Designing a minibinder for Gloeobacter Gll0258

The target is the Gll0258 protein from Gloeobacter.

Target sequence: MEAPLQTTEPIDRQPDSITLPTLIESYVDTFNRHDLTALGKLFHPQATLVAPINVQVKGREAIVDYVAFKAKGMSIEVENIAVEADTVILGGRVRCPAFRVRAHWHFRIIQGSIARLHLRLVASMQELLPLKDAGYGE

Starting binder: DENDDLLQFIMILAGEEIDDDNEDEYADQLEDQIIEQNEDLFEDMDEEERRRRIRRFRRRFRRRFRRYLRLYRRRYR

Structure prediction before any mutation:
């Protein structure tokens, strides 16, 4: 059961009401189940994963290894999906017991496989730097 | 704290690749990306105010970045 998240998408319902392309749905499902074999099959053999900042992981096998070691215990909570130019952008959060952060996943899909996945952090300077100094002159 | 969550996540994803040689470059690039994502916060400011706010953000963020990097290195050396 996914958490009751509200999104900025036009969909008014919980994640079960968000329509995802089959490949993206499979990515989220296999990631969240930690089914690394199934996850790996979603990627093109020569796919690239780009993580913050310039961490580039090239090749299906390396991507699976990266997820296995770096994303252990993490899950994706989907909030919205959009298409921008030739990229499918999934918006949501990555969570584990220790933290919960916003992120965007930019997928480039070629012939039914993920050819490139760019994980981008979403940060707000309002929380990192209180504009108007939290109503306090600073 | 969302700041703490973000930095913890970054250290897990990239901490092993941050060393003494690239630490400042890495932090600069991260700060640049955050500033870029938040350019709309500066729409109503003159250039002097914008620069002052950005300098303050970079100083405070860099201090937190270094703190979390030290914690990561002690835990995962």
């Amino acid at each position: 059961m996914e958490a009751p998240l509200q999104t900025t998408e036009p969909i008014d319902r919980q994640p079960d009401s968000i329509t995802l392309p089959t490949l993206i749905e499979s990515y989220v499902d296999t990631f969240n189940r930690h089914d690394l074999t199934a996850l790996g099959k979603l990627f093109h053999p020569q796919a690239t994963l780009v993580a913050p900042i310039n961490v580039q992981v090239k090749g299906r096998e390396a991507i699976v290894d990266y997820v296995a070691f770096k994303a252990k215990g993490m899950s994706i909570e989907v909030e919205n999906i959009a298409v921008e130019a030739d990229t499918v952008i999934l918006g949501g959060r990555v969570r584990c017991p220790a933290f919960r952060v916003r992120a965007h996943w930019h997928f480039r899909i070629i012939q039914g496989s993920i050819a490139r996945l760019h994980l981008r952090l979403v940060a707000s300077m309002q929380e990192l730097l209180p504009l108007k100094d939290a109503g306090y002159g600073e | 704290d969302e700041n703490d969550d973000l930095l913890q996540f970054i250290m897990i994803l990239a901490g092993e690749e941050i060393d003494d040689d690239n630490e400042d470059e890495y932090a600069d690039q991260l700060e640049d990306q955050i500033i870029e994502q938040n350019e709309d916060l500066f729409e109503d400011m003159d250039e002097e105010e914008r620069r002052r706010r950005i300098r303050r953000f970079r100083r405070r963020f860099r201090r937190r970045f270094r703190r979390y990097l030290r914690l990561y290195r002690r835990r995962y050396r």

Nothing here is measured: every structure and every effect on binding is a computed prediction.

How do the binder mutations N3->R, Q8->W and L30->F compare with the starting design, our first incumbent?

Result: This candidate probably underperforms it by a wide margin. In helix 1, R3 loses asparagine's hydrogen bond to the target's E127 backbone, and W8 finds no steady partner. In helix 2, F30 keeps target I53 and adds L121, but binder F9 loses target L119. The added bulk may unsettle the fit.

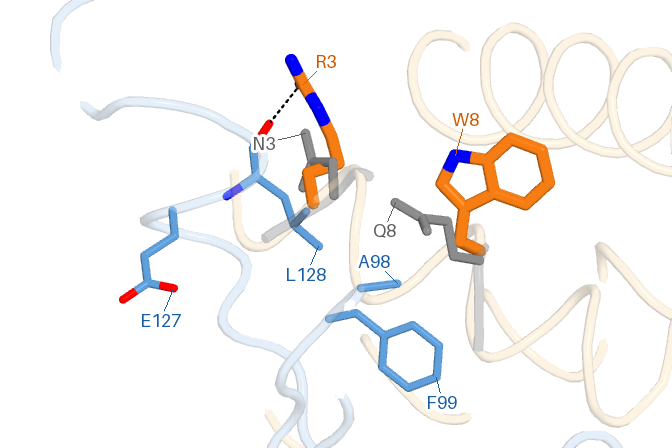
N3->R and Q8->W near target A98, F99, E127 and L128, with old side chains gray, new ones orange and target residues blue. In every panel, a dashed line is a polar contact in that particular model; the text counts only contacts that most of the models share.

How would you describe the impact of D5->S, E16->V and E17->K?

Result: Strongly negative, the prediction says. S5 keeps a hydrogen bond to the target's R100 backbone but leaves F99. In the binder's loop, valine cannot replace glutamate's salt bridge to target K70, and K17 leaves target V55. Losing the charge pair plausibly contributes.

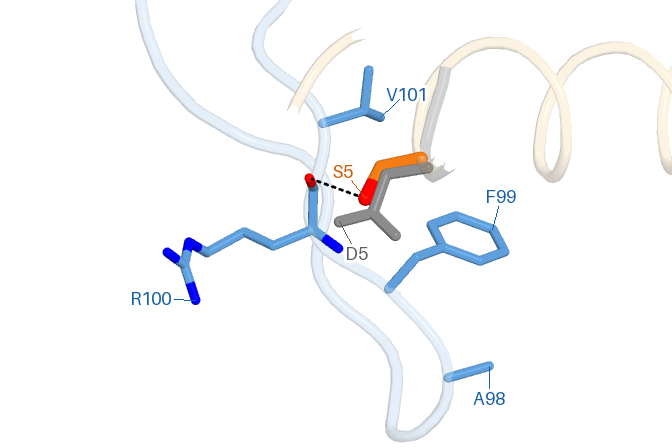
D5->S beside target A98, F99, R100 and V101.

Verdict on F9->Y and I12->E?

Result: Predicted to be highly detrimental. Y9 retains most of phenylalanine's hydrophobic contacts, losing target L119. I12 lay against target K70, M74 and F99, whereas E12 only grazes K70. A hydroxyl and a charge may both be poorly suited to this greasy patch.

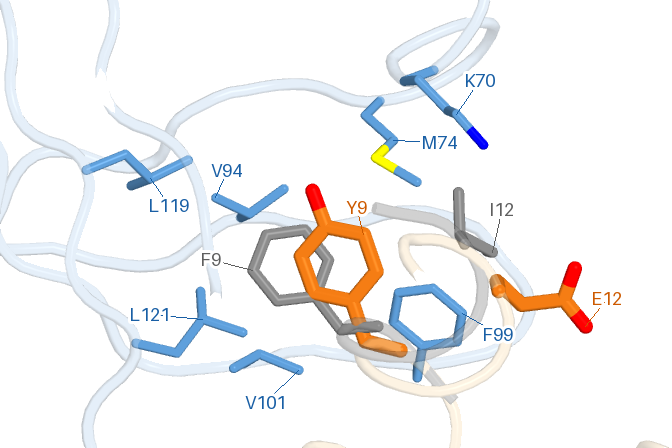
F9->Y and I12->E with target K70, M74, V94, F99, V101, L119 and L121.

What is the expected effect of L13->H, Q33->F and L41->F?

Result: They are expected to diminish binding sharply. Previously, L13 rested on target P52 and Y66, L41 on M125 and Q126, and Q33 hardly reached I53. The candidate cannot be placed reliably on the target, so there are no new contacts to explain the loss.

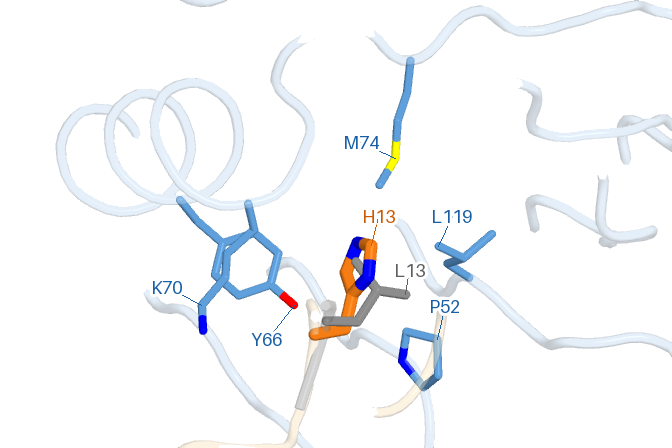
L13->H near target P52, Y66, K70, M74 and L119.

Do F9->I, F57->G and Y72->F help or harm?

Result: They harm predicted binding. I9 loses target M74, V94 and L119 while adding R100. In helix 3, F57 covered target M125, L128 and L129; glycine scarcely reaches that surface and may also loosen the helix. Position 72 has little target contact either way.

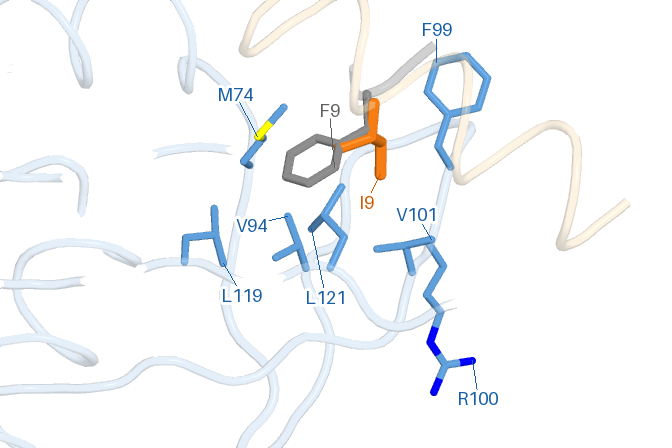
F9->I among target M74, V94, F99, R100, V101, L119 and L121.

How does a candidate with E2->K and Q37->A compare with the incumbent?

Result: It probably underperforms. K2 now lies against target E127, but the charge reversal gives up the salt bridge to R102. In helix 2, alanine cannot make glutamine's hydrogen bonds to the target backbone at L121 and A123. Either loss could matter.

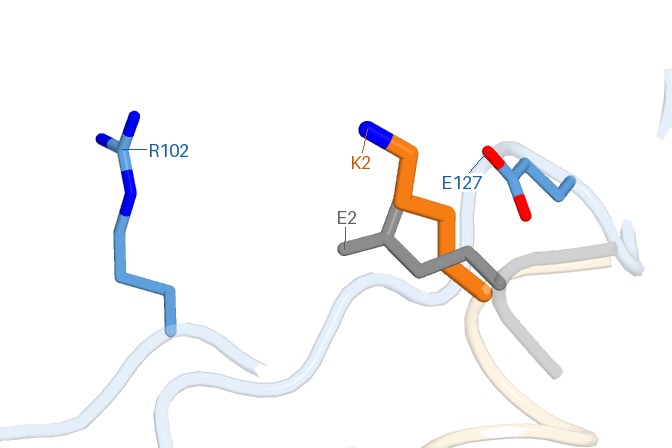
E2->K with target R102 and E127.

What impact do D5->S and F57->M have?

Result: Negative, most likely. S5 touches target F99 but loses the hydrogen bond to R100. M57 meets the same target residues as phenylalanine, though a flexible chain may cover them less snugly. Binder N38 also loses its bond to the target's A123 backbone.

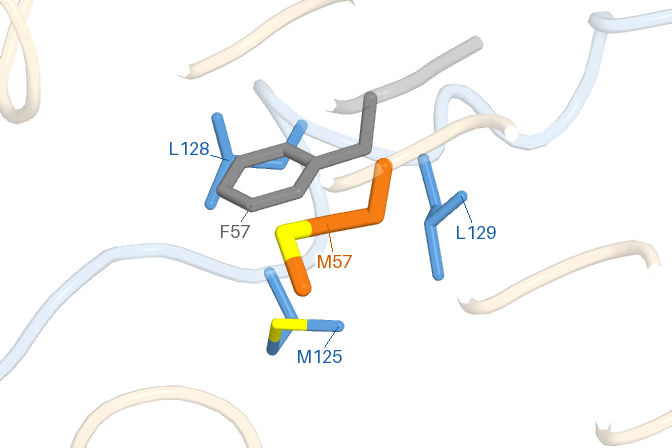
F57->M beside target M125, L128 and L129.

And the verdict on E2->D, Q37->F and F57->S?

Result: Detrimental, as modelled. The shorter D2 misses target R102. F37 trades hydrogen bonds to the target backbone for packing against V122 and A123. S57 hydrogen-bonds to the target's L128 backbone but abandons M125 and L129, probably a poor exchange on a hydrophobic surface.

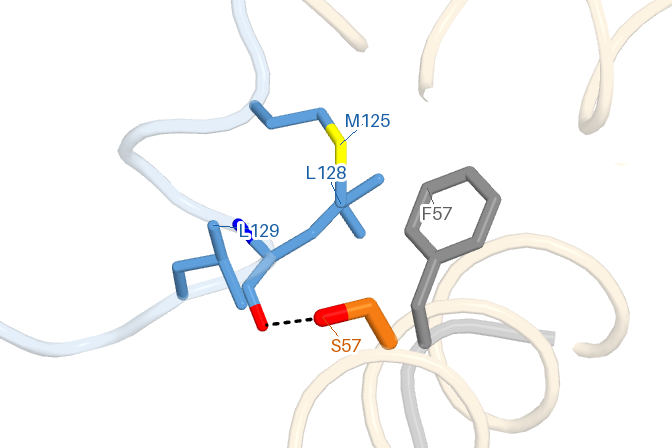
F57->S beside target M125, L128 and L129.

In short, what should we expect from L13->E and F57->L?

Result: Weaker predicted binding. E13 forms hydrogen bonds with target Y66 and K70 but gives up leucine's packing on P52 and Y66, and partly burying a charge may be costly. L57 keeps phenylalanine's partners with a smaller side chain. The starting design remains the incumbent.

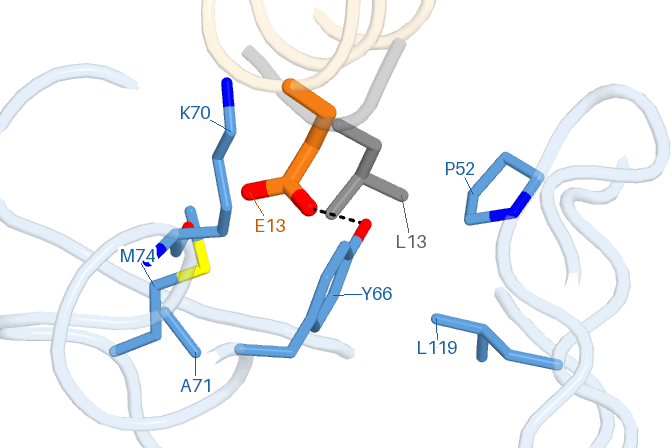
L13->E with target P52, Y66, K70, A71, M74 and L119.

Do F9->A and Y26->K help or harm?

Result: They help predicted binding, and this candidate becomes the incumbent. Of phenylalanine's broad patch, A9 keeps only target F99, while binder L6 gains target V101 and A123. In helix 2, K26 retains tyrosine's packing and hydrogen bond at target I53 but loses the bond to P52. A small residue at 9 may let helix 1 seat differently, although neither mutation is tested alone.

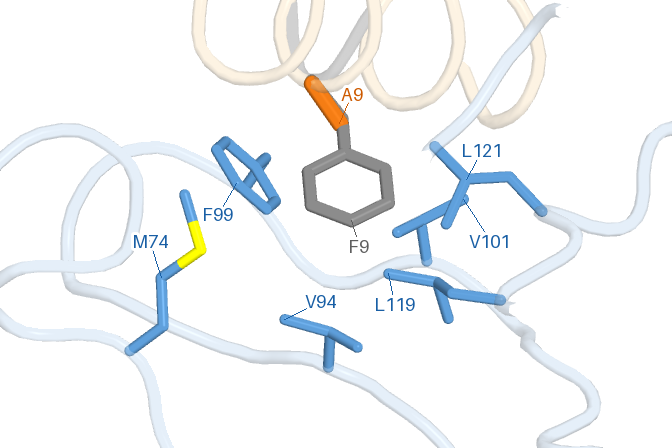
F9->A among target M74, V94, F99, V101, L119 and L121.

How do I12->A and R53->F fare against the incumbent?

Result: They probably match it and are not kept. A12 loses target M74 but holds F99. In helix 3, F53 keeps target L129 and exchanges P130 for M125. New packing by binder A9, I10 and L13 may offset the smaller residue at 12.

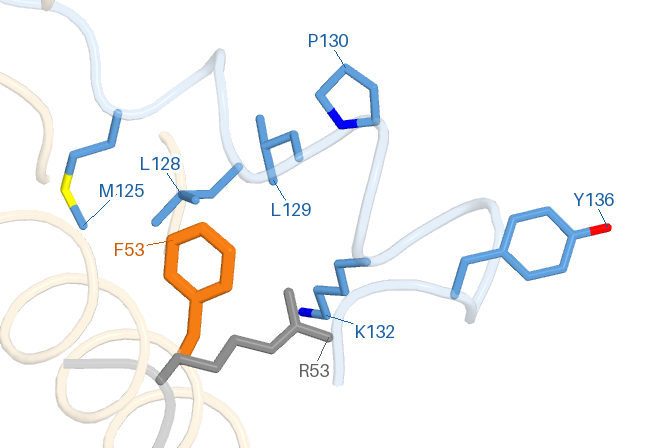
R53->F near target M125, L128, L129, P130, K132 and Y136.

How would you describe the impact of E2->D and L6->F?

Result: Negligible, most likely, so the incumbent stays. Position 2 makes only glancing contact before and after. F6 adds target V122 to leucine's V101, L121 and A123, but binder Q37 and N38 lose hydrogen bonds to the target backbone, perhaps cancelling any gain.

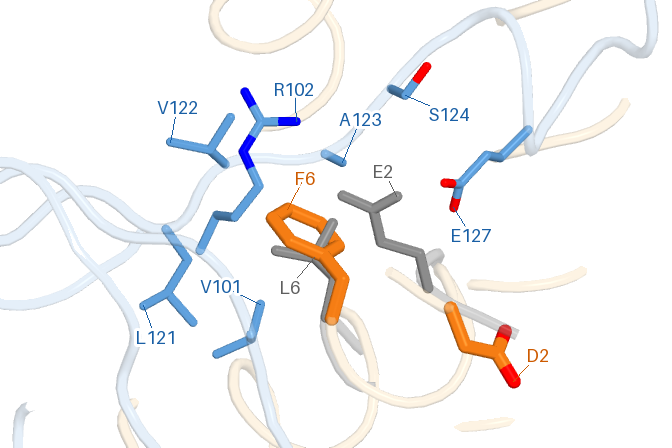
L6->F and E2->D with target V101, R102, L121, V122, A123, S124 and E127.

Verdict on N3->I, L6->F and Q8->K?

Result: Beneficial in the prediction, and all are carried forward. I3 gives up asparagine's hydrogen bond to target S124, bonds to E127 through its own backbone, and packs against L128. F6 again adds target V122, while K8 touches F99 as glutamine did. Binder E2 gains hydrogen bonds to target S124 and E127. Better hydrophobic cover may anchor the start of helix 1, but the credit belongs to the combination.

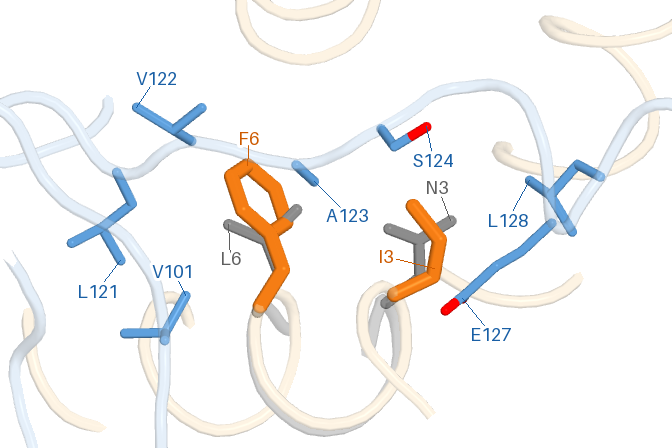
L6->F and N3->I with target V101, L121, V122, A123, S124, E127 and L128.

What is the expected effect of E2->D and E16->D?

Result: Essentially no change in binding is expected, and neither is kept. The aspartates preserve the salt bridges to target R102 and K70, respectively, suggesting that charge matters more than length in this incumbent.

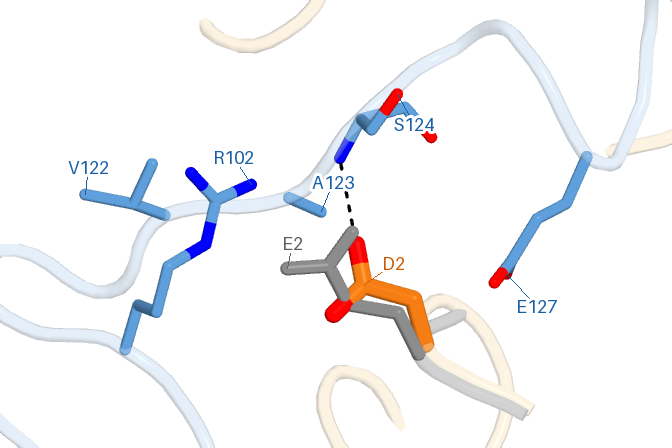
E2->D with target R102, V122, A123, S124 and E127.

Plainly, do D5->N, E17->K and I35->V help or harm?

Result: Neither, by prediction, so the incumbent holds. N5 keeps the packing on target F99 and R100 and the bond to the R100 backbone, which needs no charge. K17 still touches target V55, and V35 in helix 2 still meets M125.

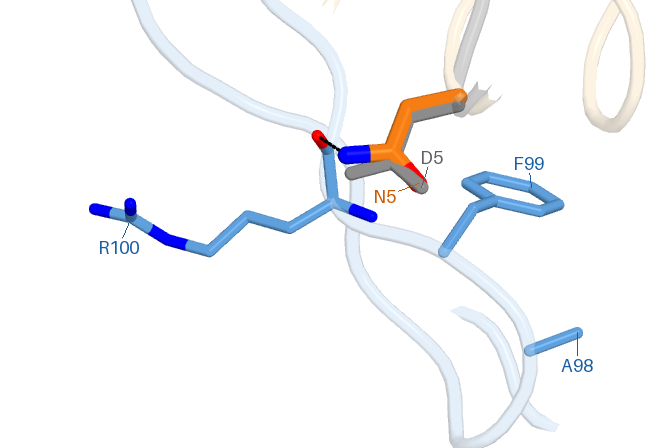
D5->N beside target A98, F99 and R100.

How does a candidate with D5->N, I10->V and K26->V compare?

Result: It probably matches the incumbent and does not replace it. N5 adds target V101, while the shorter V10 largely withdraws from L121. V26 keeps its packing on target I53 without lysine's hydrogen bond, which therefore seems dispensable here.

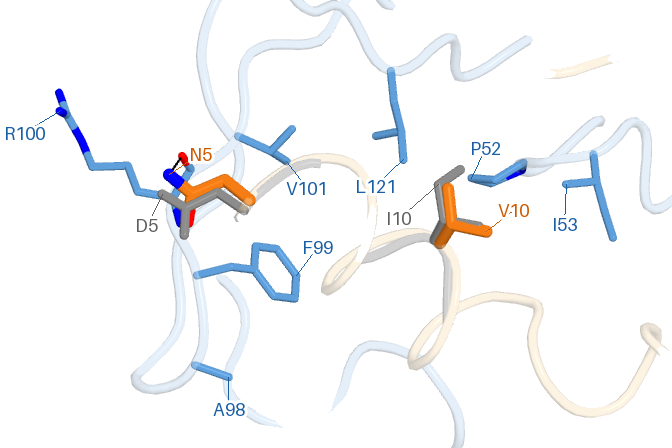
D5->N and I10->V with target P52, I53, A98, F99, R100, V101 and L121.

The best design overall carries N3->I, L6->F, Q8->K, F9->A and Y26->K, and is predicted to bind far better than the start, with a confidently modelled interface.

Final binder: DEIDDFLKAIMILAGEEIDDDNEDEKADQLEDQIIEQNEDLFEDMDEEERRRRIRRFRRRFRRRFRRYLRLYRRRYR

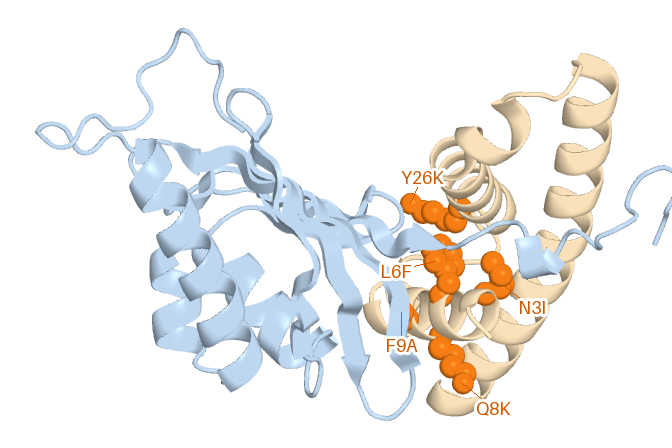
The final complex, with the target pale blue, the binder pale orange and side chains that differ from the start as orange spheres.

What does this target want from a binder?

Because mutations always come in groups, the preferences at single positions are inferences. The predictions favor a hydrophobic face on binder helix 1: I3 against target L128, F6 against V101 and L121 to A123, a small A9 beside F99, and L13 on P52 and Y66. They also favor keeping binder F57 over target M125, L128 and L129, since every candidate replacing it fares worse.

Around that core, they favor acids at binder positions 2 and 16 for target R102 and K70, aspartate or asparagine at 5 for the R100 backbone, and the binder amides Q37 and N38 for the target backbone from L121 to M125. Binder position 26 can meet target I53 with lysine or valine. The changes to avoid, as modelled, are polar or charged residues at binder 13, glutamate at 12, serine at 5, tyrosine or isoleucine at 9, and removal of those acids or of Q37.